The target is a fluoroacetyl-CoA-specific thioesterase-like domain-containing protein.

Target sequence, possibly a single domain of the protein: MPGLRGLAALTVTDADTAVALRSGEVPTLATPRLVALLEEATVSALDGCLGKGETSVGMRVHIDHLAPSAPGSLVDAEVVLEAVEGRRLTFAGTARVGDDVVARATIVRVVVETDRFLDRVTGGAG

Starting nanobody binder, numbered sequentially along the chain: QVQLVESGGGLVQPGGSLRLSCAASGFTFEDYAMNWVRQPPGKGLEWVSGISYDGRKATYADSVEGRFTIIRDNDKKMVYLQMTSLKTEDTAVYYCARYDFTDNPDGLIHEGQGTQVTVSS

Predicted complex (target, then binder):
């Protein structure tokens, strides 16, 4: 599935800022919130593409947060699947405000069996 | 063993239509999302369309959206690609494919031998 694309958008609110998320001291879009937006785009890209009983989980994010975005800004995230290596899916991501690139990212997700993954977290049924 | 057998390709003029078929065997077909990929002359593989395991969601590359329709029949273990408004840039060998994330952890795509589509005036 190389070439598969996903999209997500965010209108930045005060709750999305670095000061609000305690990831910084400025009232502009927090990097971790932007990471979440880009991950949302990767989930969207995979919607309908996985097998029965499968899901994906995040493994790695590399992000260059290149420009600040004020509350009220509309941030559009786009990701493209660039590589599949076993269960690892590597996406290239870009976030924009209008025509301006505000972030670039590389995101790795791993395909897992949902029930098996959850059994490791909960220790299975007692 | 997984087998995917494509058919229905041929020579058509621009603006024409074709319906590609893919017969699947050797796996639980209804558990897998299915895809069409194509290889244009002298180029690598490109993804064309995908359909979820239950058939509820179909996705398309930008270059074919609105012109191609992917359909699956889980009872007959078939996937189809209905192609309309064909262009010369649609010329390629077309393969149906699936990912195998659980039975083949290296992520190997299982593909058939392909079917040739040639769009030429």
């Amino acid at each position: 599935m190389p070439g598969l694309r996903g999209l997500a958008a965010l209108t930045v609110t005060d709750a999305d800022t670095a000061v609000a998320l305690r990831s910084g001291e400025v009232p502009t879009l927090a990097t971790p919130r932007l990471v979440a937006l880009l991950e949302e785009a990767t989930v969207s890209a995979l919607d309908g593409c996985l097998g029965k009983g499968e899901t994906s989980v995040g493994m790695r994010v590399h992000i260059d947060h290149l420009a600040p975005s004020a509350p009220g800004s509309l941030v559009d995230a786009e990701v493209v699947l660039e590589a599949v290596e076993g269960r690892r899916l590597t996406f290239a991501g870009t976030a924009r405000v209008g025509d301006d690139v505000v972030a670039r990212a590389t995101i790795v997700r791993v395909v897992v069996e949902t029930d098996r993954f959850l059994d490791r977290v909960t220790g299975g049924a007692g | 063993q997984v087998q995917l057998v494509e058919s229905g390709g041929g020579l058509v003029q621009p603006g024409g239509s074709l319906r590609l078929s893919c017969a699947a065997s050797g796996f639980t077909f209804e558990d897998y999302a299915m895809n069409w990929v194509r290889q244009p002359p002298g180029k690598g593989l490109e993804w064309v369309s995908g359909i979820s395991y239950d058939g509820r969601k179909a996705t398309y590359a930008d270059s074919v959206e609105g012109r191609f329709t992917i359909i699956r029949d889980n009872d007959k273990k078939m996937v189809y690609l209905q192609m309309t408004s064909l262009k010369t840039e649609d010329t390629a060998v077309y393969y149906c494919a699936r990912y195998d994330f659980t039975d083949n952890p290296d992520g190997l795509i299982h593909e058939g031998q392909g079917t040739q589509v040639t769009v030429s005036s």

All structures and binding outcomes here came from computation, and none was measured.

The first mutant was A33G, which removed the methyl group from a binder alanine that rested against target C49. The swap was predicted to be tolerated, scoring about level with the starting design, and it was not carried forward. G33 only grazed target G48, L50 and G51. Elsewhere, binder N35 gained a hydrogen bond to the backbone of target G48, and binder D62 and Y99 picked up target R5 and C49, respectively. Binder S52 lost its packing against target G48, as did binder F101 against target R87. These gains and losses may have roughly cancelled.

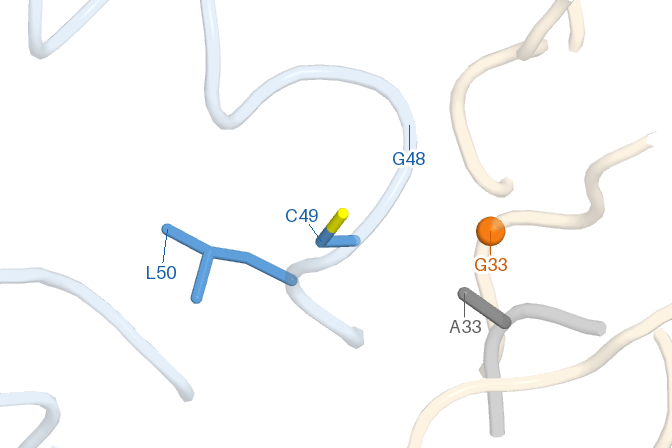
Binder swap A33G, with the old side chain in gray, the new residue in orange and target G48, C49 and L50 in blue. The close-ups each come from a single predicted structure, whose polar contacts are dashed; the text counts only contacts that most of the models share.

The next mutant paired D31W with I51Q. Binder D31 lay against target K52 and shared a backbone-to-backbone hydrogen bond with it, while binder I51 had only a glancing contact with target G48. The pair scored below the starting design. No reliable bound arrangement emerged, so there were no new contacts to read. A bulky tryptophan beside the target lysine or a polar glutamine in place of a hydrophobic isoleucine could each have been responsible, and this mutant could not separate them.

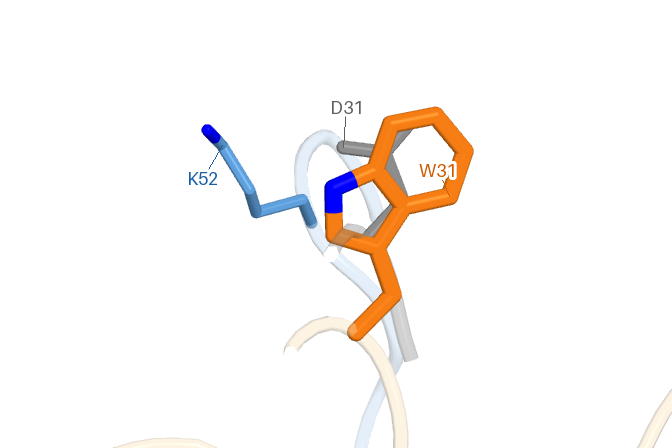
Binder swap D31W beside target K52.

K57Y replaced a binder lysine that both packed against target D47 and formed a salt bridge with it. The modelled interaction got much weaker than that of the starting design, and the binder's position on the target became uncertain. Tyrosine can donate a hydrogen bond to a carboxylate, but it has neither the positive charge nor the flexibility of lysine. Loss of the charge pair was the likeliest explanation.

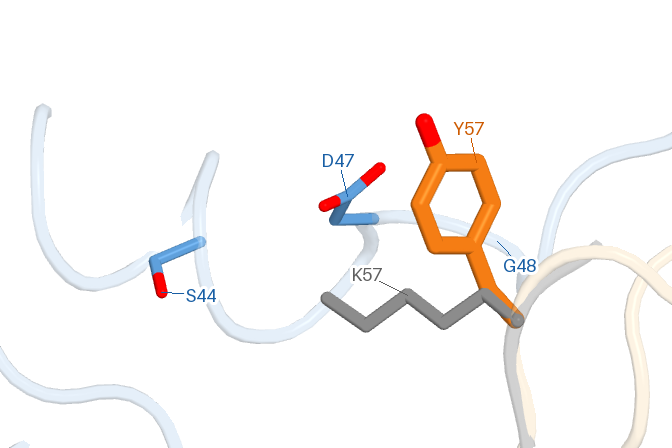
Binder swap K57Y, with the mutant laid onto the earlier design's pose, near target S44, D47 and G48.

In S52Q, a longer polar side chain took the place of the binder serine that sat against target G48. This was predicted to be damaging relative to the starting design, and the complex could not be modelled with confidence. Because glycine has no side chain, a residue touching it lies close to the target's main chain. Serine may have fitted a gap there that was too narrow for glutamine.

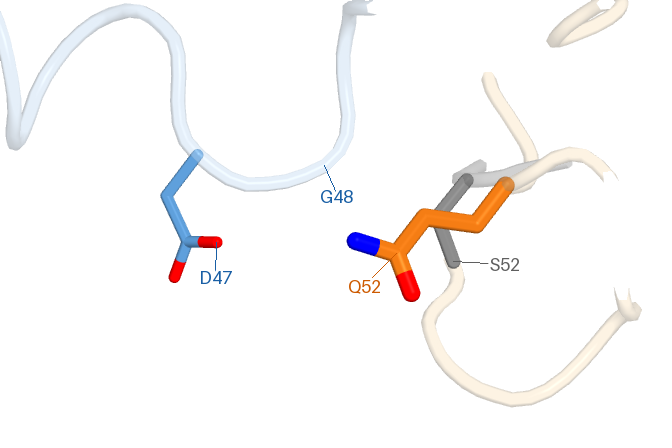
Binder swap S52Q next to target D47 and G48.

A33I returned to the binder alanine on target C49, this time with a larger, branched hydrophobic residue. It scored far below the starting design and gave no dependable picture of the interface. Extra hydrophobic surface helps when there is a cavity to receive it. Since glycine had been tolerated here, the result suggested that the alanine already used most of the available room.

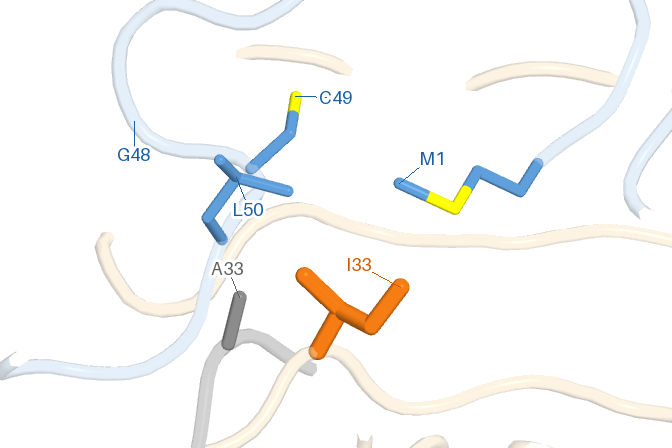
Binder swap A33I with target M1, G48, C49 and L50.

D31W was then tried alone, changing the binder aspartate that touched target K52 and bonded to its backbone. Compared with the starting design, the modelled interaction got weaker, and the binder had no well-defined placement. The tryptophan was therefore unfavorable even without I51Q. A backbone hydrogen bond does not require a particular side chain, but a large ring might disturb the approach that allows it. The swap also removed a negative charge near the target lysine, which may have added to the cost.

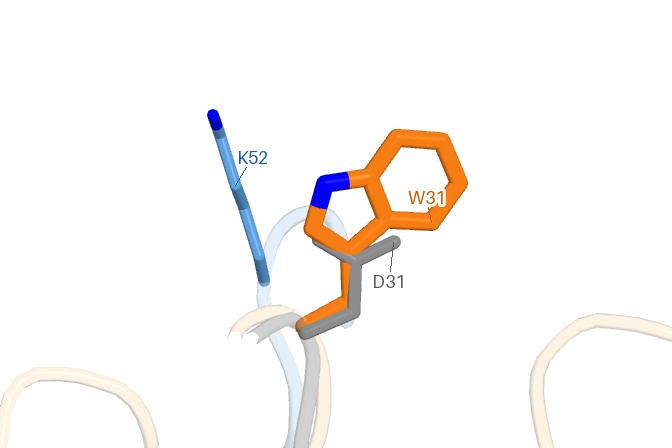
The single binder swap D31W, shown with target K52.

F101V shortened a binder residue whose ring lay against target E54, R87, L89 and V111. The swap was predicted to be severely damaging to the starting design, and it left no trustworthy model of the complex. Phenylalanine offers a broad, flat, nonpolar surface that suits leucine, valine and the hydrocarbon stretches of charged side chains. Valine is also hydrophobic, but it probably could not reach across the same patch.

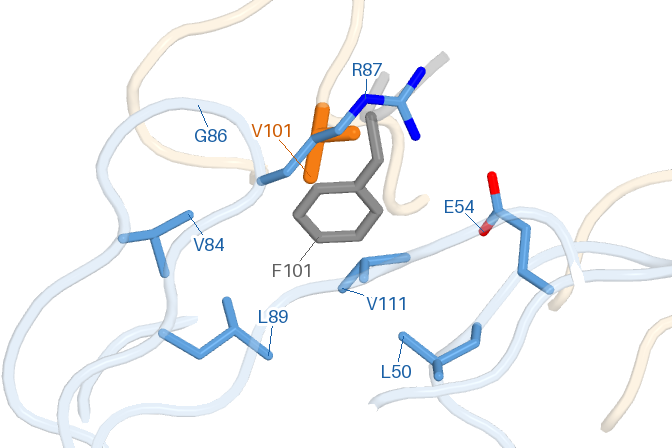
Binder swap F101V among target L50, E54, V84, G86, R87, L89 and V111.

With S52T, the binder serine facing target G48 kept a hydroxyl and gained a methyl group. The mutant scored below the starting design. Its contacts could not be assigned reliably, but the result agreed with the idea of a tight fit. Threonine branches right next to the backbone, where even one added carbon can be hard to accommodate.

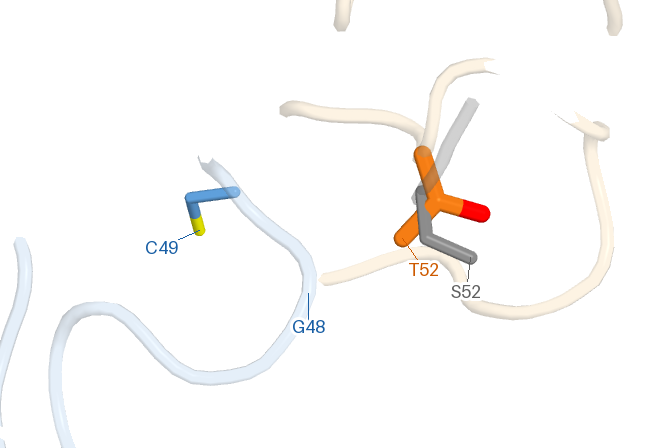
Binder swap S52T beside target G48 and C49.

Y53H exchanged one aromatic ring for another at a binder position that leaned on target K52. The modelled interaction came out weaker than in the starting design, with no convincing bound orientation. A tyrosine ring can lie along the hydrocarbon part of a lysine and interact favorably with its charge. Histidine is smaller, more polar and sometimes positively charged, so it was plausibly a poorer partner.

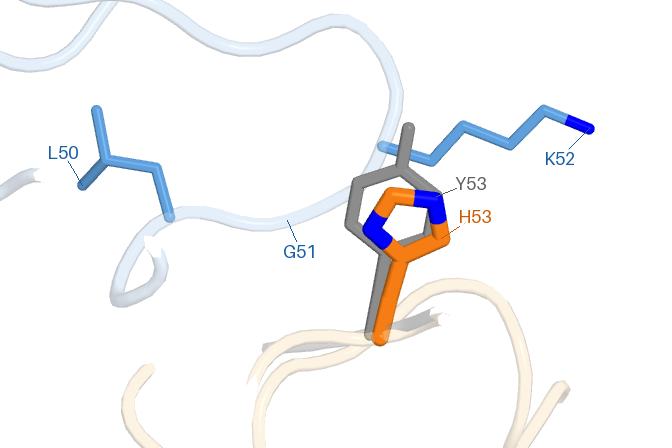
Binder swap Y53H, with the mutant superimposed on the earlier design's pose, near target L50, G51 and K52.

S52Y put an aromatic side chain where the binder serine met target G48. It was predicted to be damaging compared with the starting design, and the geometry of the complex remained unresolved. Glutamine, threonine and tyrosine can all form hydrogen bonds, yet none had matched serine. All are larger than serine, which made crowding the simplest common explanation.

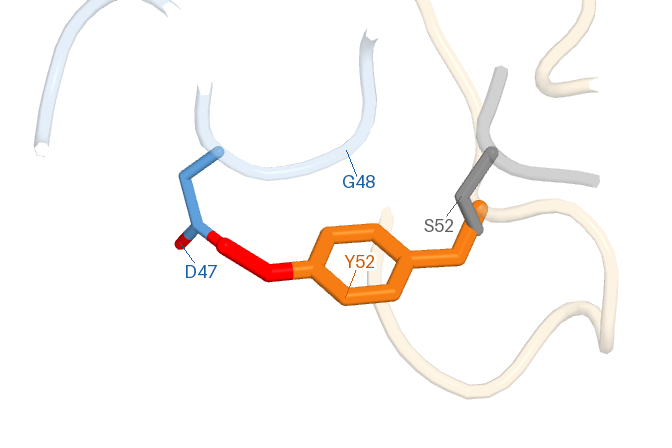
Binder swap S52Y alongside target D47 and G48.

A33L gave the binder position on target C49 a leucine, which branches one carbon farther from the backbone than isoleucine. This mutant scored far below the starting design and could not be placed securely on the target. Moving the branch point had made no evident difference, so side-chain volume seemed a more likely problem than the particular shape of isoleucine.

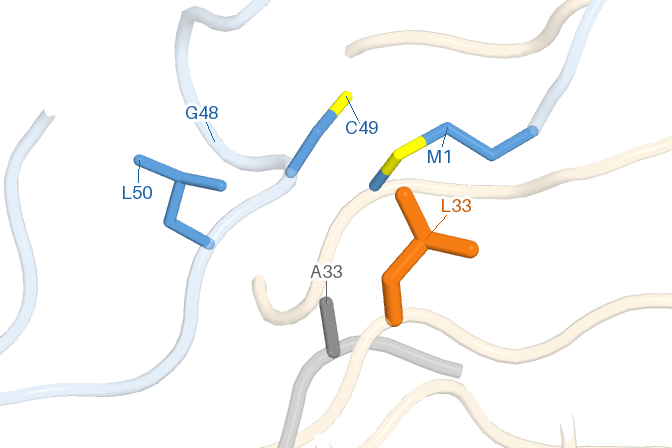
Binder swap A33L with target M1, G48, C49 and L50.

T102R introduced a long, positively charged side chain at a binder threonine that only brushed target E54. The swap was predicted to be advantageous over the starting design, and this mutant became the best design so far. R102 formed a salt bridge with target E113, and its backbone made a hydrogen bond to target R87. Arginine probably helped by reaching an acidic partner that threonine could not, while giving up very little existing contact.

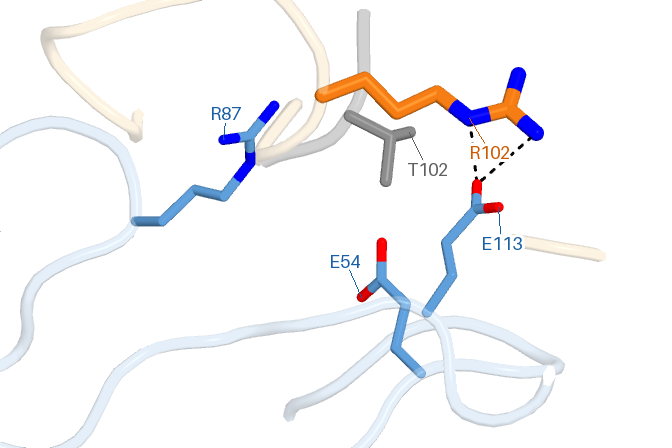
Binder swap T102R near target E54, R87 and E113.

On the design carrying T102R, A33Y replaced the binder alanine next to target C49 with a tyrosine. The modelled interaction got much weaker than that of the best design so far, and no credible complex was obtained. A flat ring with a polar tip had fared as poorly as the two aliphatic side chains. The likely reading was that bulk at this position held the binder away from the target loop around C49.

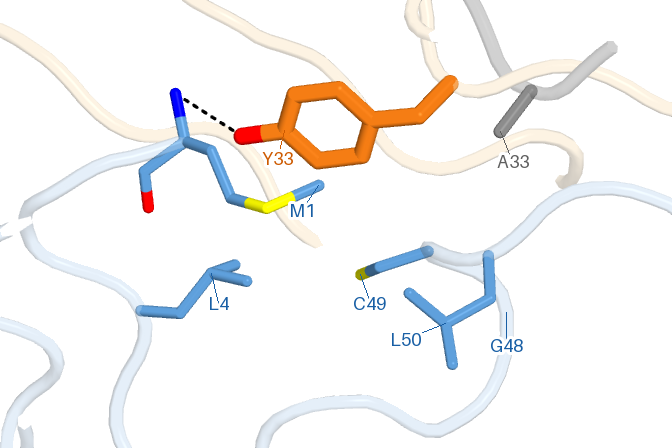
Binder swap A33Y among target M1, L4, G48, C49 and L50.

The next mutant added D103Y and N104S to the T102R design. Binder D103 had no consistent contact with the target, and binder N104 only skimmed target G86. Together the swaps scored above the best design so far, and both were carried forward.

The contacts did not explain the gain. Y103 still had no regular partner, and S104 remained at the fringe of target G86. This model even lacked the salt bridge from binder R102 to target E113, along with backbone hydrogen bonds that the preceding design had made from binder S52 to target G48 and from binder F101 to target R87. A change in the binder loop's preferred shape or net charge might have mattered, but neither swap was tested alone, so neither could be given the credit.

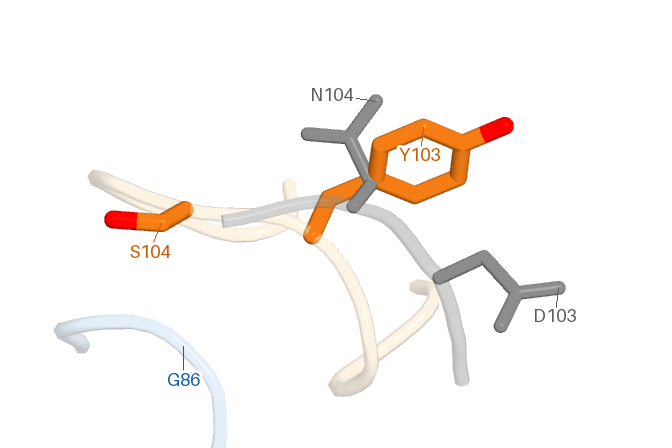
Binder swaps D103Y and N104S, with the old binder laid onto the new pose and target G86 shown.

L108T, made on top of those three retained swaps, placed a small polar residue at a binder leucine that had no persistent contact with the target. The modelled interaction got stronger, making this the best design so far. T108 packed against target V84 and hydrogen-bonded to the backbone of target G86. Binder Y53 also gained contact with target G51, and binder Y99 with target P2, while binder P105 lost a backbone-to-backbone hydrogen bond with target G86. Threonine seemed to suit this spot because it offered both a methyl group for the valine and a hydroxyl for the exposed main chain nearby.

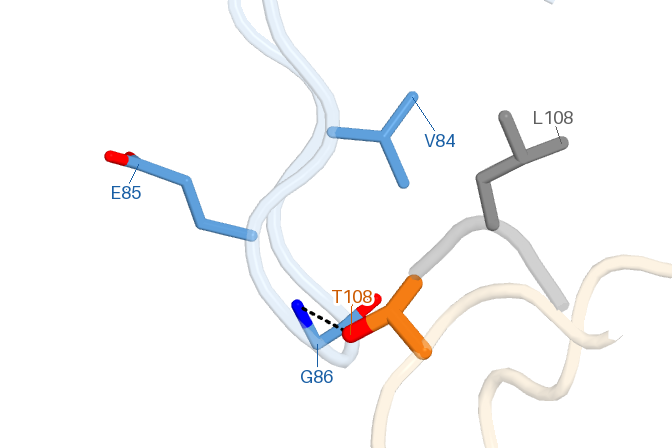
Binder swap L108T, with the old binder laid onto the new pose, beside target V84, E85 and G86.

Another mutant combined F101Y with R102T, the latter restoring the original threonine. In the best design so far, binder F101 lay against target M1, L50, V84 and V111. Its backbone hydrogen bond to target R87 was present again, as was the salt bridge from binder R102 to target E113. The double mutant scored below that design, and neither swap was kept.

Y101 retained the ring's packing partners and added target L89, and the backbone hydrogen bond to target R87 now came from binder T102. The salt bridge was gone, however, and binder T108 lost its hydrogen bond to target G86. Given the earlier gain from T102R, removing the arginine probably contributed to the decline. The effect of the tyrosine hydroxyl could not be separated out.

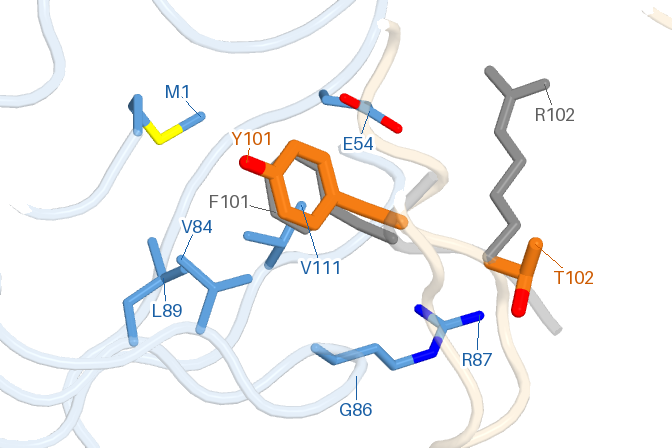
Binder swaps F101Y and R102T with target M1, E54, V84, G86, R87, L89 and V111.

F101Q put a flexible amide in place of the binder ring that covered target M1, L50, V84 and V111, at the residue whose backbone bonded to target R87. Against the best design so far, the swap was predicted to be highly damaging, and the binder's placement was too uncertain to interpret. Valine had offered hydrophobicity without reach, and glutamine offered reach with a polar end. Together they suggested that this patch needed a large, mostly nonpolar side chain.

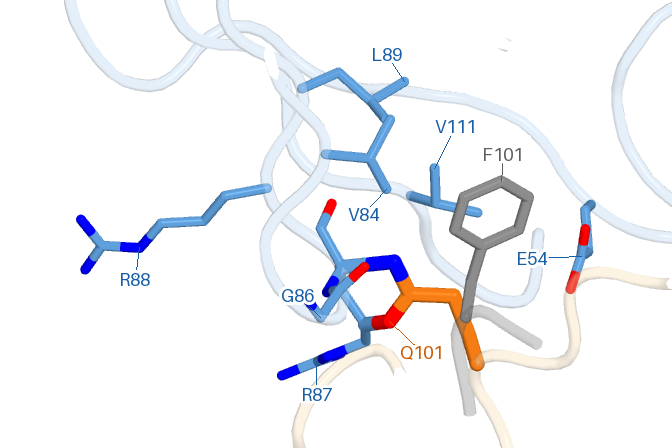
Binder swap F101Q among target E54, V84, G86, R87, R88, L89 and V111.

The best design overall carried T102R, D103Y, N104S and L108T. It scored far above the starting design, although its interface was predicted with only moderate confidence.

Final binder sequence: QVQLVESGGGLVQPGGSLRLSCAASGFTFEDYAMNWVRQPPGKGLEWVSGISYDGRKATYADSVEGRFTIIRDNDKKMVYLQMTSLKTEDTAVYYCARYDFRYSPDGTIHEGQGTQVTVSS

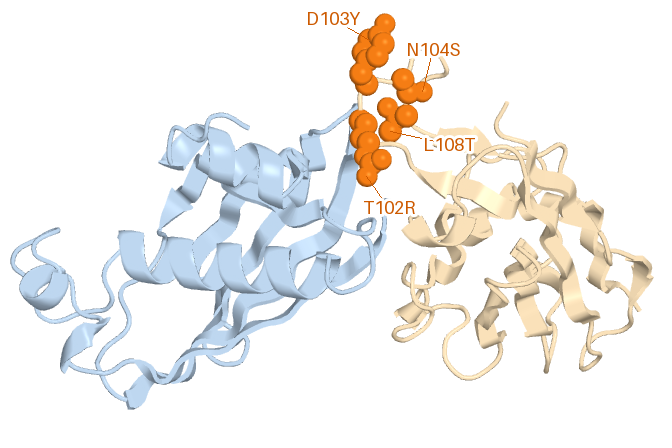
The whole final complex, with the target in pale blue, the binder in pale orange and the side chains that differ from the start as orange spheres.

For this target, the predictions favored an aromatic ring at binder position 101, set against the hydrophobic patch of target M1, L50, V84 and V111. Phenylalanine was the best-supported choice. They also favored long, positive side chains opposite the target's acidic residues, with binder K57 on target D47 and binder R102 on target E113. Binder W47 and Y99 covered the target's N-terminal residues and binder D62 paired with target R5, though these three positions were never varied.

Along the target loop from G48 to K52, the models preferred a close fit: alanine or glycine at binder position 33, serine at 52, and binder D31 and Y53 against the target lysine. Near target V84 and G86, they favored a threonine at binder position 108 that could both pack and hydrogen-bond. Binder Y103 and S104 were supported only as a pair, with no clear interface role. The swaps with the largest predicted costs, and so the ones most worth avoiding, were those that added bulk at binder position 33, removed the ring at 101 or traded the lysine at 57 for tyrosine. Larger residues at 52, tryptophan at 31 and histidine at 53 were also disfavored.